Designing a minibinder for a bacterial amino-acid acetyltransferase

A phenylalanine juts from a helix of this bacterial amino-acid acetyltransferase, with arginines nearby, and a 66-residue helical minibinder is modelled against it. All structures and outcomes here are computed, with no experiment behind them.

Target sequence: MEEKSIFRDAEQADWPAIEALLQSAALPLDGARECLANFIVGEADGALCCVAGFEHYGRHGLLRSVAVSESMRGRGVGERLLDAIKFRANSHRISSLYLLTTTASHFFVSRGFTHIERVEVPIAVHASLEFKGVCPASANAMVAYLN

Starting binder: DEDTIRFYFREMGKLSAEQVFDFVKRKAGERFSEELVREYLALRKAGDEERALEAFRKVLELMEPN

The two are predicted to dock like this:
């Protein structure tokens, strides 16, 4: 049974709720506020329930800050959110979307991401704070190609 | 679902006409229809949101994987 979520642009006023979601998921805050323009949030019953965003590197993107509230997990929200962020990225001419993850590899594999070596991530993407130590060295790199 | 389609409609609405043609052409490939895209853009420009959304649904179908 799937719950509906109303996706919209993240706004600066959303930052406290976004911060709480990221903290509850043990995700890094560094750099996230600076790129809110590319973030999508979802609402259920008037409250933020999910967030995802990307950093833009030419035709490459770095997916980051993917979180779903505990109360909304297991209801297909994450899948729909990921579809929404992929649509946005592709409409901005991003053809490849990368990410770093430690514990969520299964979720991303089932959503069209495949494992790659960190050295295979384009050099432009390495400018991200996530590659400069914000994400642990044990985090796996993954890629989805968006056409 | 309808909320997701409306989100995609708003996303497409952020693009210029040139950007819409580029995006749809990349996704649709051989299925690309200039006529459907022009119809959507004309209705969007006229401010006829309901008809523009209906036209957008047809454009979105062109962009679906085979």
């Amino acid at each position: 049974m799937e719950e509906k979520s109303i996706f919209r642009d993240a706004e600066q006023a959303d930052w406290p709720a976004i911060e709480a979601l990221l903290q509850s998921a043990a995700l890094p805050l560094d750099g996230a506020r600076e790129c809110l323009a590319n973030f999508i949030v979802g609402e259920a019953d008037g409250a933020l329930c999910c967030v995802a965003g990307f950093e833009h590197y030419g035709r490459h993107g770095l997916l980051r800050s993917v979180a779903v509230s505990e109360s909304m997990r297991g209801r297909g929200v994450g899948e729909r959110l990921l579809d929404a962020i992929k649509f946005r990225a592709n409409s901005h001419r991003i053809s490849s979307l990368y990410l770093l993850t430690t514990t969520a590899s299964h979720f991303f594999v089932s959503r069209g991401f495949t494992h790659i070596e960190r050295v295979e991530v384009p050099i432009a993407v390495h400018a991200s704070l996530e590659f400069k130590g914000v994400c642990p060295a044990s985090a796996n790199a993954m890629v989805a190609y968006l056409n | 679902d309808e909320d997701t389609i409306r989100f995609y409609f708003r996303e497409m609405g952020k693009l210029s006409a040139e950007q819409v043609f580029d995006f749809v052409k990349r996704k649709a490939g051989e299925r690309f229809s200039e006529e459907l895209v022009r119809e959507y853009l004309a209705l969007r420009k006229a401010g006829d949101e309901e008809r523009a959304l209906e036209a957008f649904r047809k454009v979105l179908e062109l962009m679906e994987p085979n």

Residues belong to the binder unless marked as the target's. Initially, Y8 and E11 on the first helix and F23 on the second surround that phenylalanine, target F87. Each step mutates the reference, meaning the best design so far, and mutations carry forward only when they improve on it.

How does E11Y fare against the starting reference? It is predicted to fare far worse. E11 lies against target F87 and forms a salt bridge with target R88. With tyrosine, no reliable bound arrangement emerges, perhaps because that charge pairing is gone.

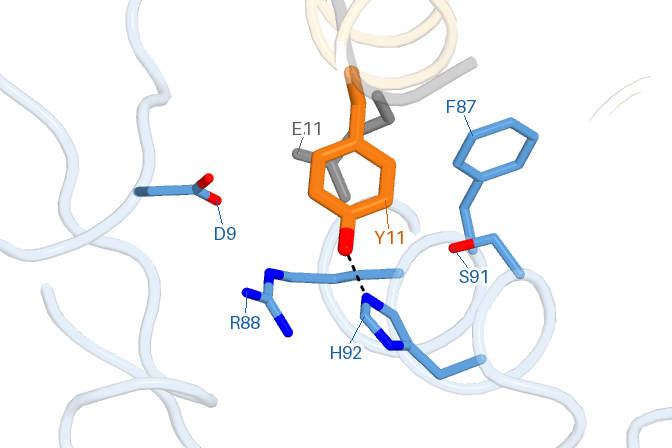
E11Y, with the old side chain gray, the new one orange, and target residues including D9, F87 and R88 blue. Dashes in these pictures mark polar contacts in a single prediction; the text follows the consensus of the predictions, so the two can differ.

What does E11G/D22N/L60M do to binding? It severely impairs predicted binding, leaving the binder's placement uncertain. E11 and D22 lose the charges that pair with target R88 and R93, while L60 on the fourth helix only grazed target F87. The effects cannot be separated.

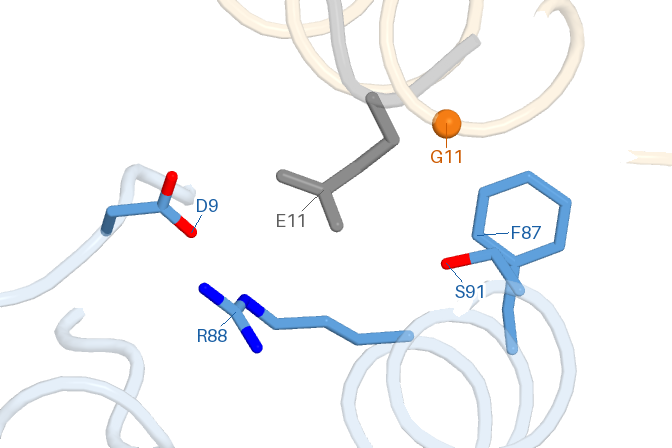
E11G beside target D9, F87 and R88.

Does F23I at least match the reference? No, it is predicted to fall far short, with no convincing complex. The F23 ring rests on target F87, N90 and S91, a surface that a shorter, branched isoleucine probably cannot cover.

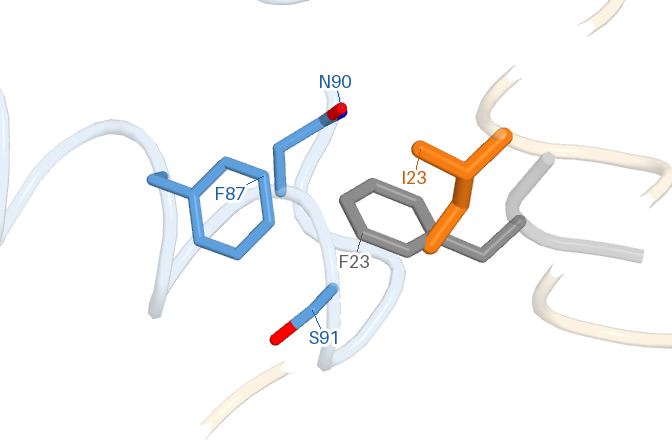
F23I beside target F87, N90 and S91.

Is R10H/E11Y/D22N a better binder than the reference? No, it is computed to be much poorer and cannot be placed reliably. R10 donated a hydrogen bond to the backbone of target F7, and both acids formed salt bridges. E11Y, already damaging alone, could account for the result.

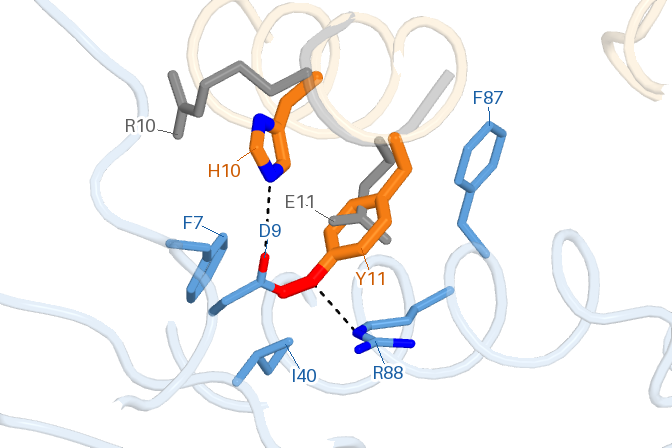
E11Y and R10H near target F7, F87 and R88.

Does E11K/R26Y/K27R reduce affinity? Yes, predicted affinity drops steeply, and the docking becomes uncertain. Lysine would bring a positive charge toward target R88. On the second helix, R26 had hydrogen-bonded to the backbone of target N90, while K27 only brushed the target.

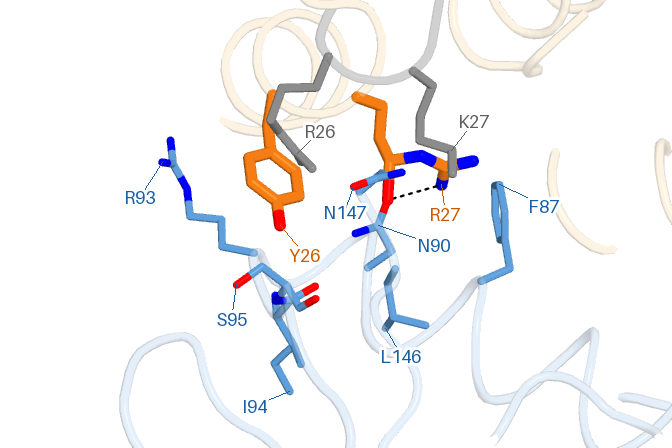
R26Y and K27R near target N90, R93 and N147.

How does T4F/F7W/L15Q compare with the reference? It fares far worse in prediction, finding no dependable position. Binder F7 nestles among target F7, R8, I40 and A84, where tryptophan may be too bulky. T4 and loop residue L15 made only glancing contacts, but their replacements could also contribute.

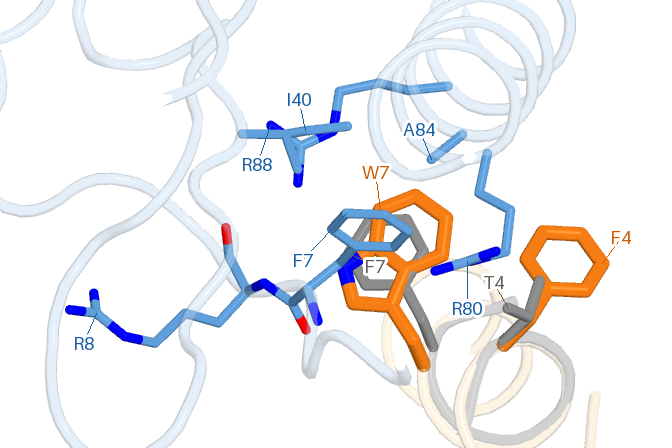
F7W and T4F, overlaid on the earlier design's pose, near target F7, I40, R80 and A84.

What effect does F7D have on binding? It is predicted to impair binding greatly, and no clear complex forms. Aspartate would put a charge into the largely nonpolar patch around target F7, I40 and A84, probably a poor exchange for a ring.

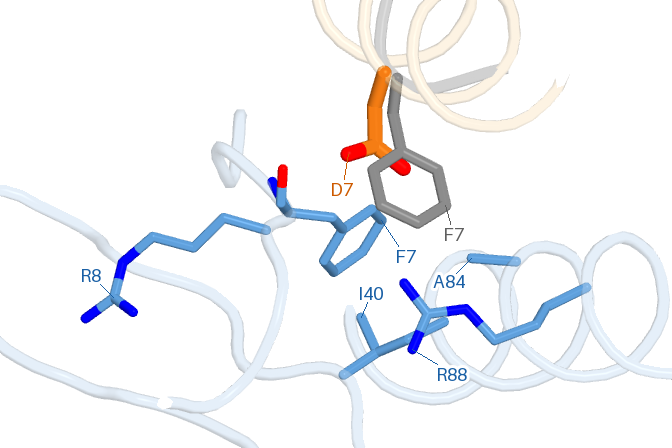
F7D, overlaid on the earlier design's pose, near target F7, I40 and A84.

Does D3E meet the standard of the reference? Yes, it roughly matches it in prediction. Either acid leans on target I6 from the start of the first helix, so the extra length seems to add nothing. The reference keeps D3.

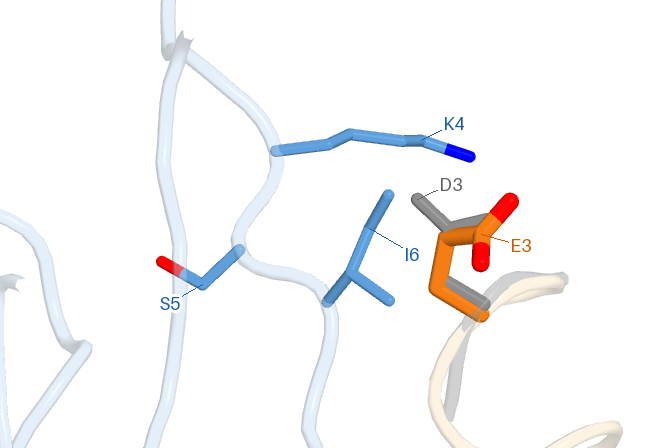
D3E beside target K4, S5 and I6.

Does F7Y/E11K/F23Y make a better binder? No, the prediction is far poorer, without a trustworthy placement. Two packing rings gain hydroxyls that may be hard to bury, and the partner of target R88 reverses its charge. Any of these could be responsible.

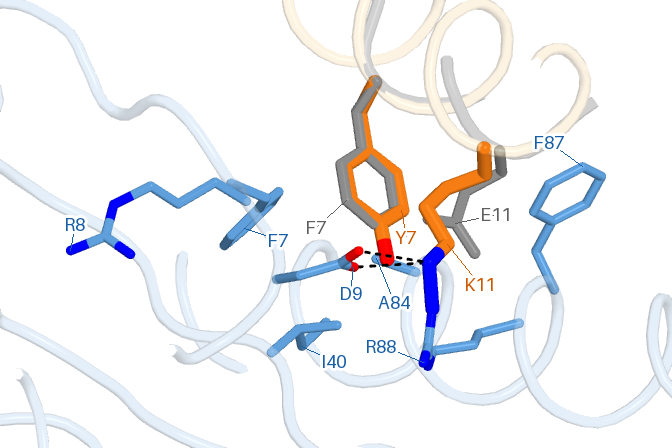
F7Y and E11K near target F7, I40, F87 and R88.

Does Y8W/E11K/F23Q lower affinity? Yes, expected affinity falls sharply, and the binder's position is unresolved. All three original side chains touched target F87, so enlarging one, reversing another's charge and making the third polar plausibly dismantles that cluster.

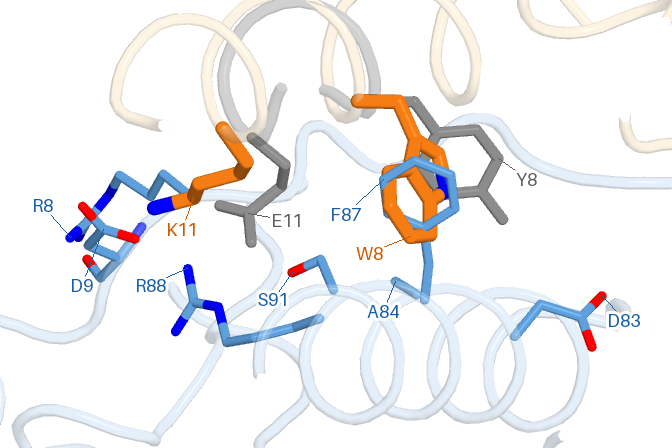
Y8W and E11K, overlaid on the earlier design's pose, near target A84, F87 and R88.

How does D1K/Y8A/E11R fare? It is modelled as far worse, with no credible docking. D1 only skimmed target R80. The likelier causes are losing the Y8 ring from target A84 and F87, and setting an arginine opposite target R88.

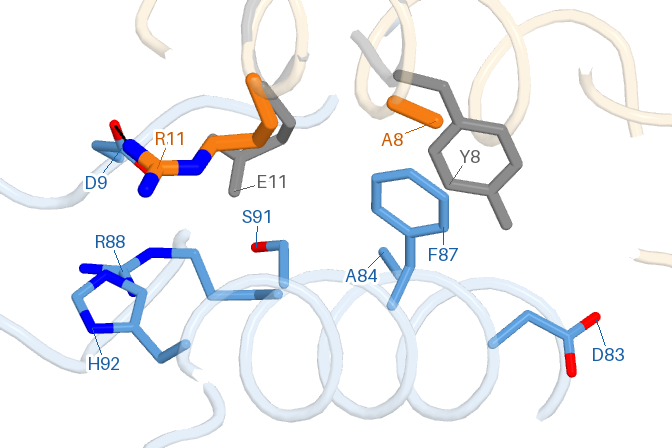
E11R and Y8A near target A84, F87 and R88.

What does R10L do to binding? It leaves predicted binding about unchanged. Leucine gives up the hydrogen bond to the backbone of target F7 and makes no lasting contact, suggesting that this bond is dispensable. The reference keeps R10.

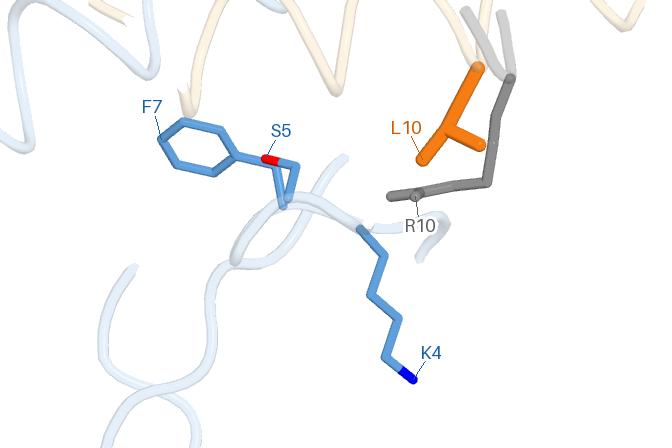
R10L near target K4, S5 and F7.

Is F7L at least as good as the reference? No, it is predicted to fall well short. Leucine still meets target F7 and A84 but no longer reaches target R8 and I40. D3 gains a salt bridge with target R80, and L15 settles against target S91, yet these apparently cannot make up for the ring.

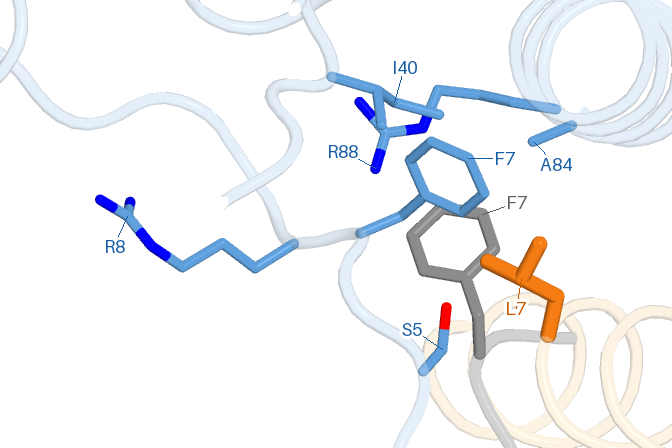
F7L among target F7, R8, I40 and A84.

Is E64M a better binder than the reference? Yes, it is predicted to be better. E64, in the C-terminal loop, had no lasting contact, whereas methionine lies against target F87. Its flexible, nonpolar chain probably covers more of that ring. This variant becomes the reference.

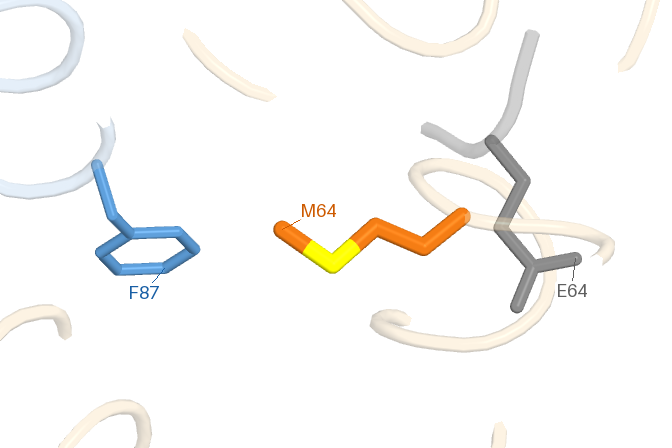
E64M beside target F87.

Does D1Q/F23M/L60V weaken affinity? Yes, computed affinity decreases greatly. M23 retains target F87 and S91 but loses target N90, whose backbone also loses its hydrogen bond from R26. E11 fits less closely against target R88, V60 loses a light touch on target F87, and position 1 still skims target R80. Given F23I, the missing ring is the likeliest cause.

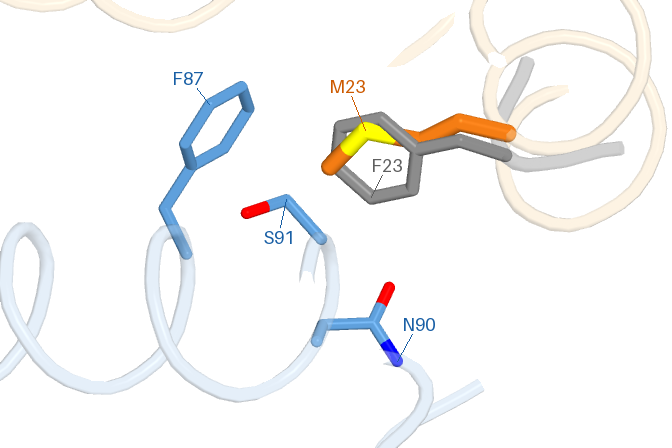
F23M beside target F87, N90 and S91.

How does Y8P/L60F/M63R measure up? It is predicted to fare far worse. P8 and R63 contact target F87 and F60 grazes it, but M64 loses its hold there, and binder F7 loses target R8. New polar contacts from D3 and K27 do not compensate. Proline may also distort the first helix.

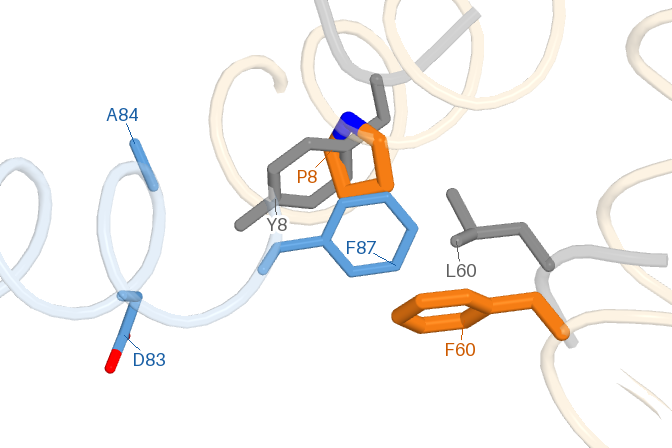
Y8P and L60F near target D83, A84 and F87.

How does F7Y/R10K/R26V affect binding? It strongly impairs modelled binding. Like leucine, Y7 loses target R8 and I40. K10 lacks the bond to the backbone of target F7, and V26 trades hydrogen bonds with target N90 for contact with target N147. Added contacts from D1 and D3 seem insufficient to offset this.

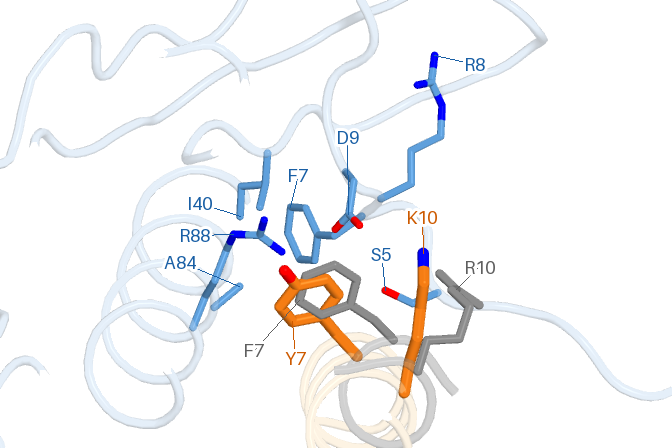
F7Y and R10K near target F7, R8, I40 and A84.

Does T4M/L36K/E61A clear the bar set by the reference? Yes, it is predicted to surpass it by far. Where T4 had no stable contact, M4 reaches target F7, R80, D83 and A84. Meanwhile, K27 takes over a hydrogen bond to target N90 from R26, and binder F7 loses target R8. Neither K36 nor A61 steadily engages the target, so methionine filling unused space is the likely explanation, though it is not tested alone. All three mutations join the reference.

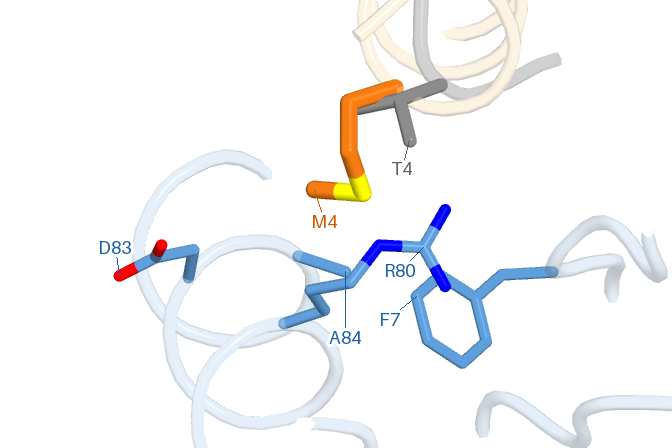
T4M among target F7, R80, D83 and A84.

Does D3E make a better binder on this new background? No, the two are predicted to be on par. D3 now rests on target I6 and pairs with target R80, while glutamate merely brushes target K4, S5 and I6. Those lost contacts do not explain the tie, and D3 stays.

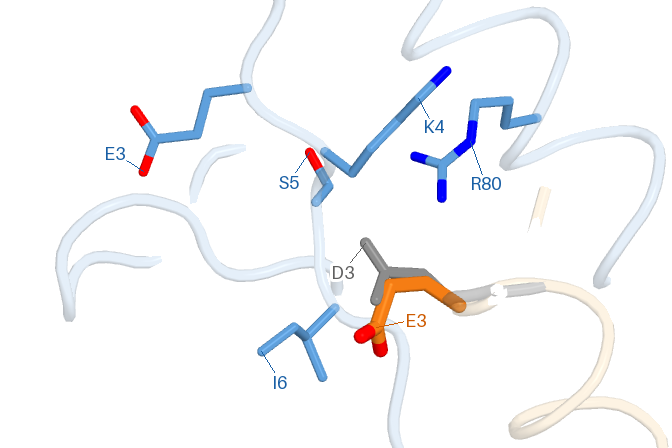
D3E near target K4, S5, I6 and R80.

The best design overall is therefore T4M/L36K/E61A/E64M, predicted to bind far better than the start, with a confidently modelled interface.

Final binder: DEDMIRFYFREMGKLSAEQVFDFVKRKAGERFSEEKVREYLALRKAGDEERALEAFRKVLALMMPN

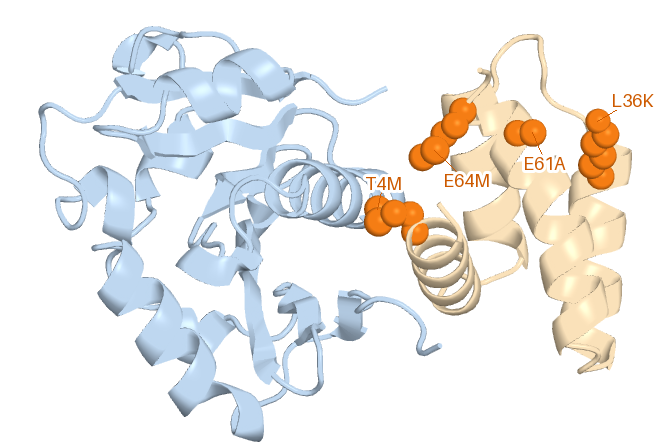
The whole final complex, with the target pale blue, the binder pale orange and side chains that differ from the start as orange spheres.

What does this target want from a binder? The predictions favor nonpolar coverage of two neighboring patches. Around target F7, I40 and A84, they favor phenylalanine at binder position 7, apparently helped by methionine at 4. Around target F87, they favor phenylalanine at 23 and methionine at 64, alongside Y8, which is only ever mutated in combination. They also favor glutamate at 11, facing target R88. K14 and D22 add salt bridges with target D9 and R93, and R26 and K27 bond to target N90, though none is tested alone.

Positions 3 and 10 tolerate the single mutations tried. What the predictions discourage is replacing either phenylalanine, even with a smaller hydrophobic residue, removing or reversing the charge at 11 and, less certainly, putting proline in the first helix.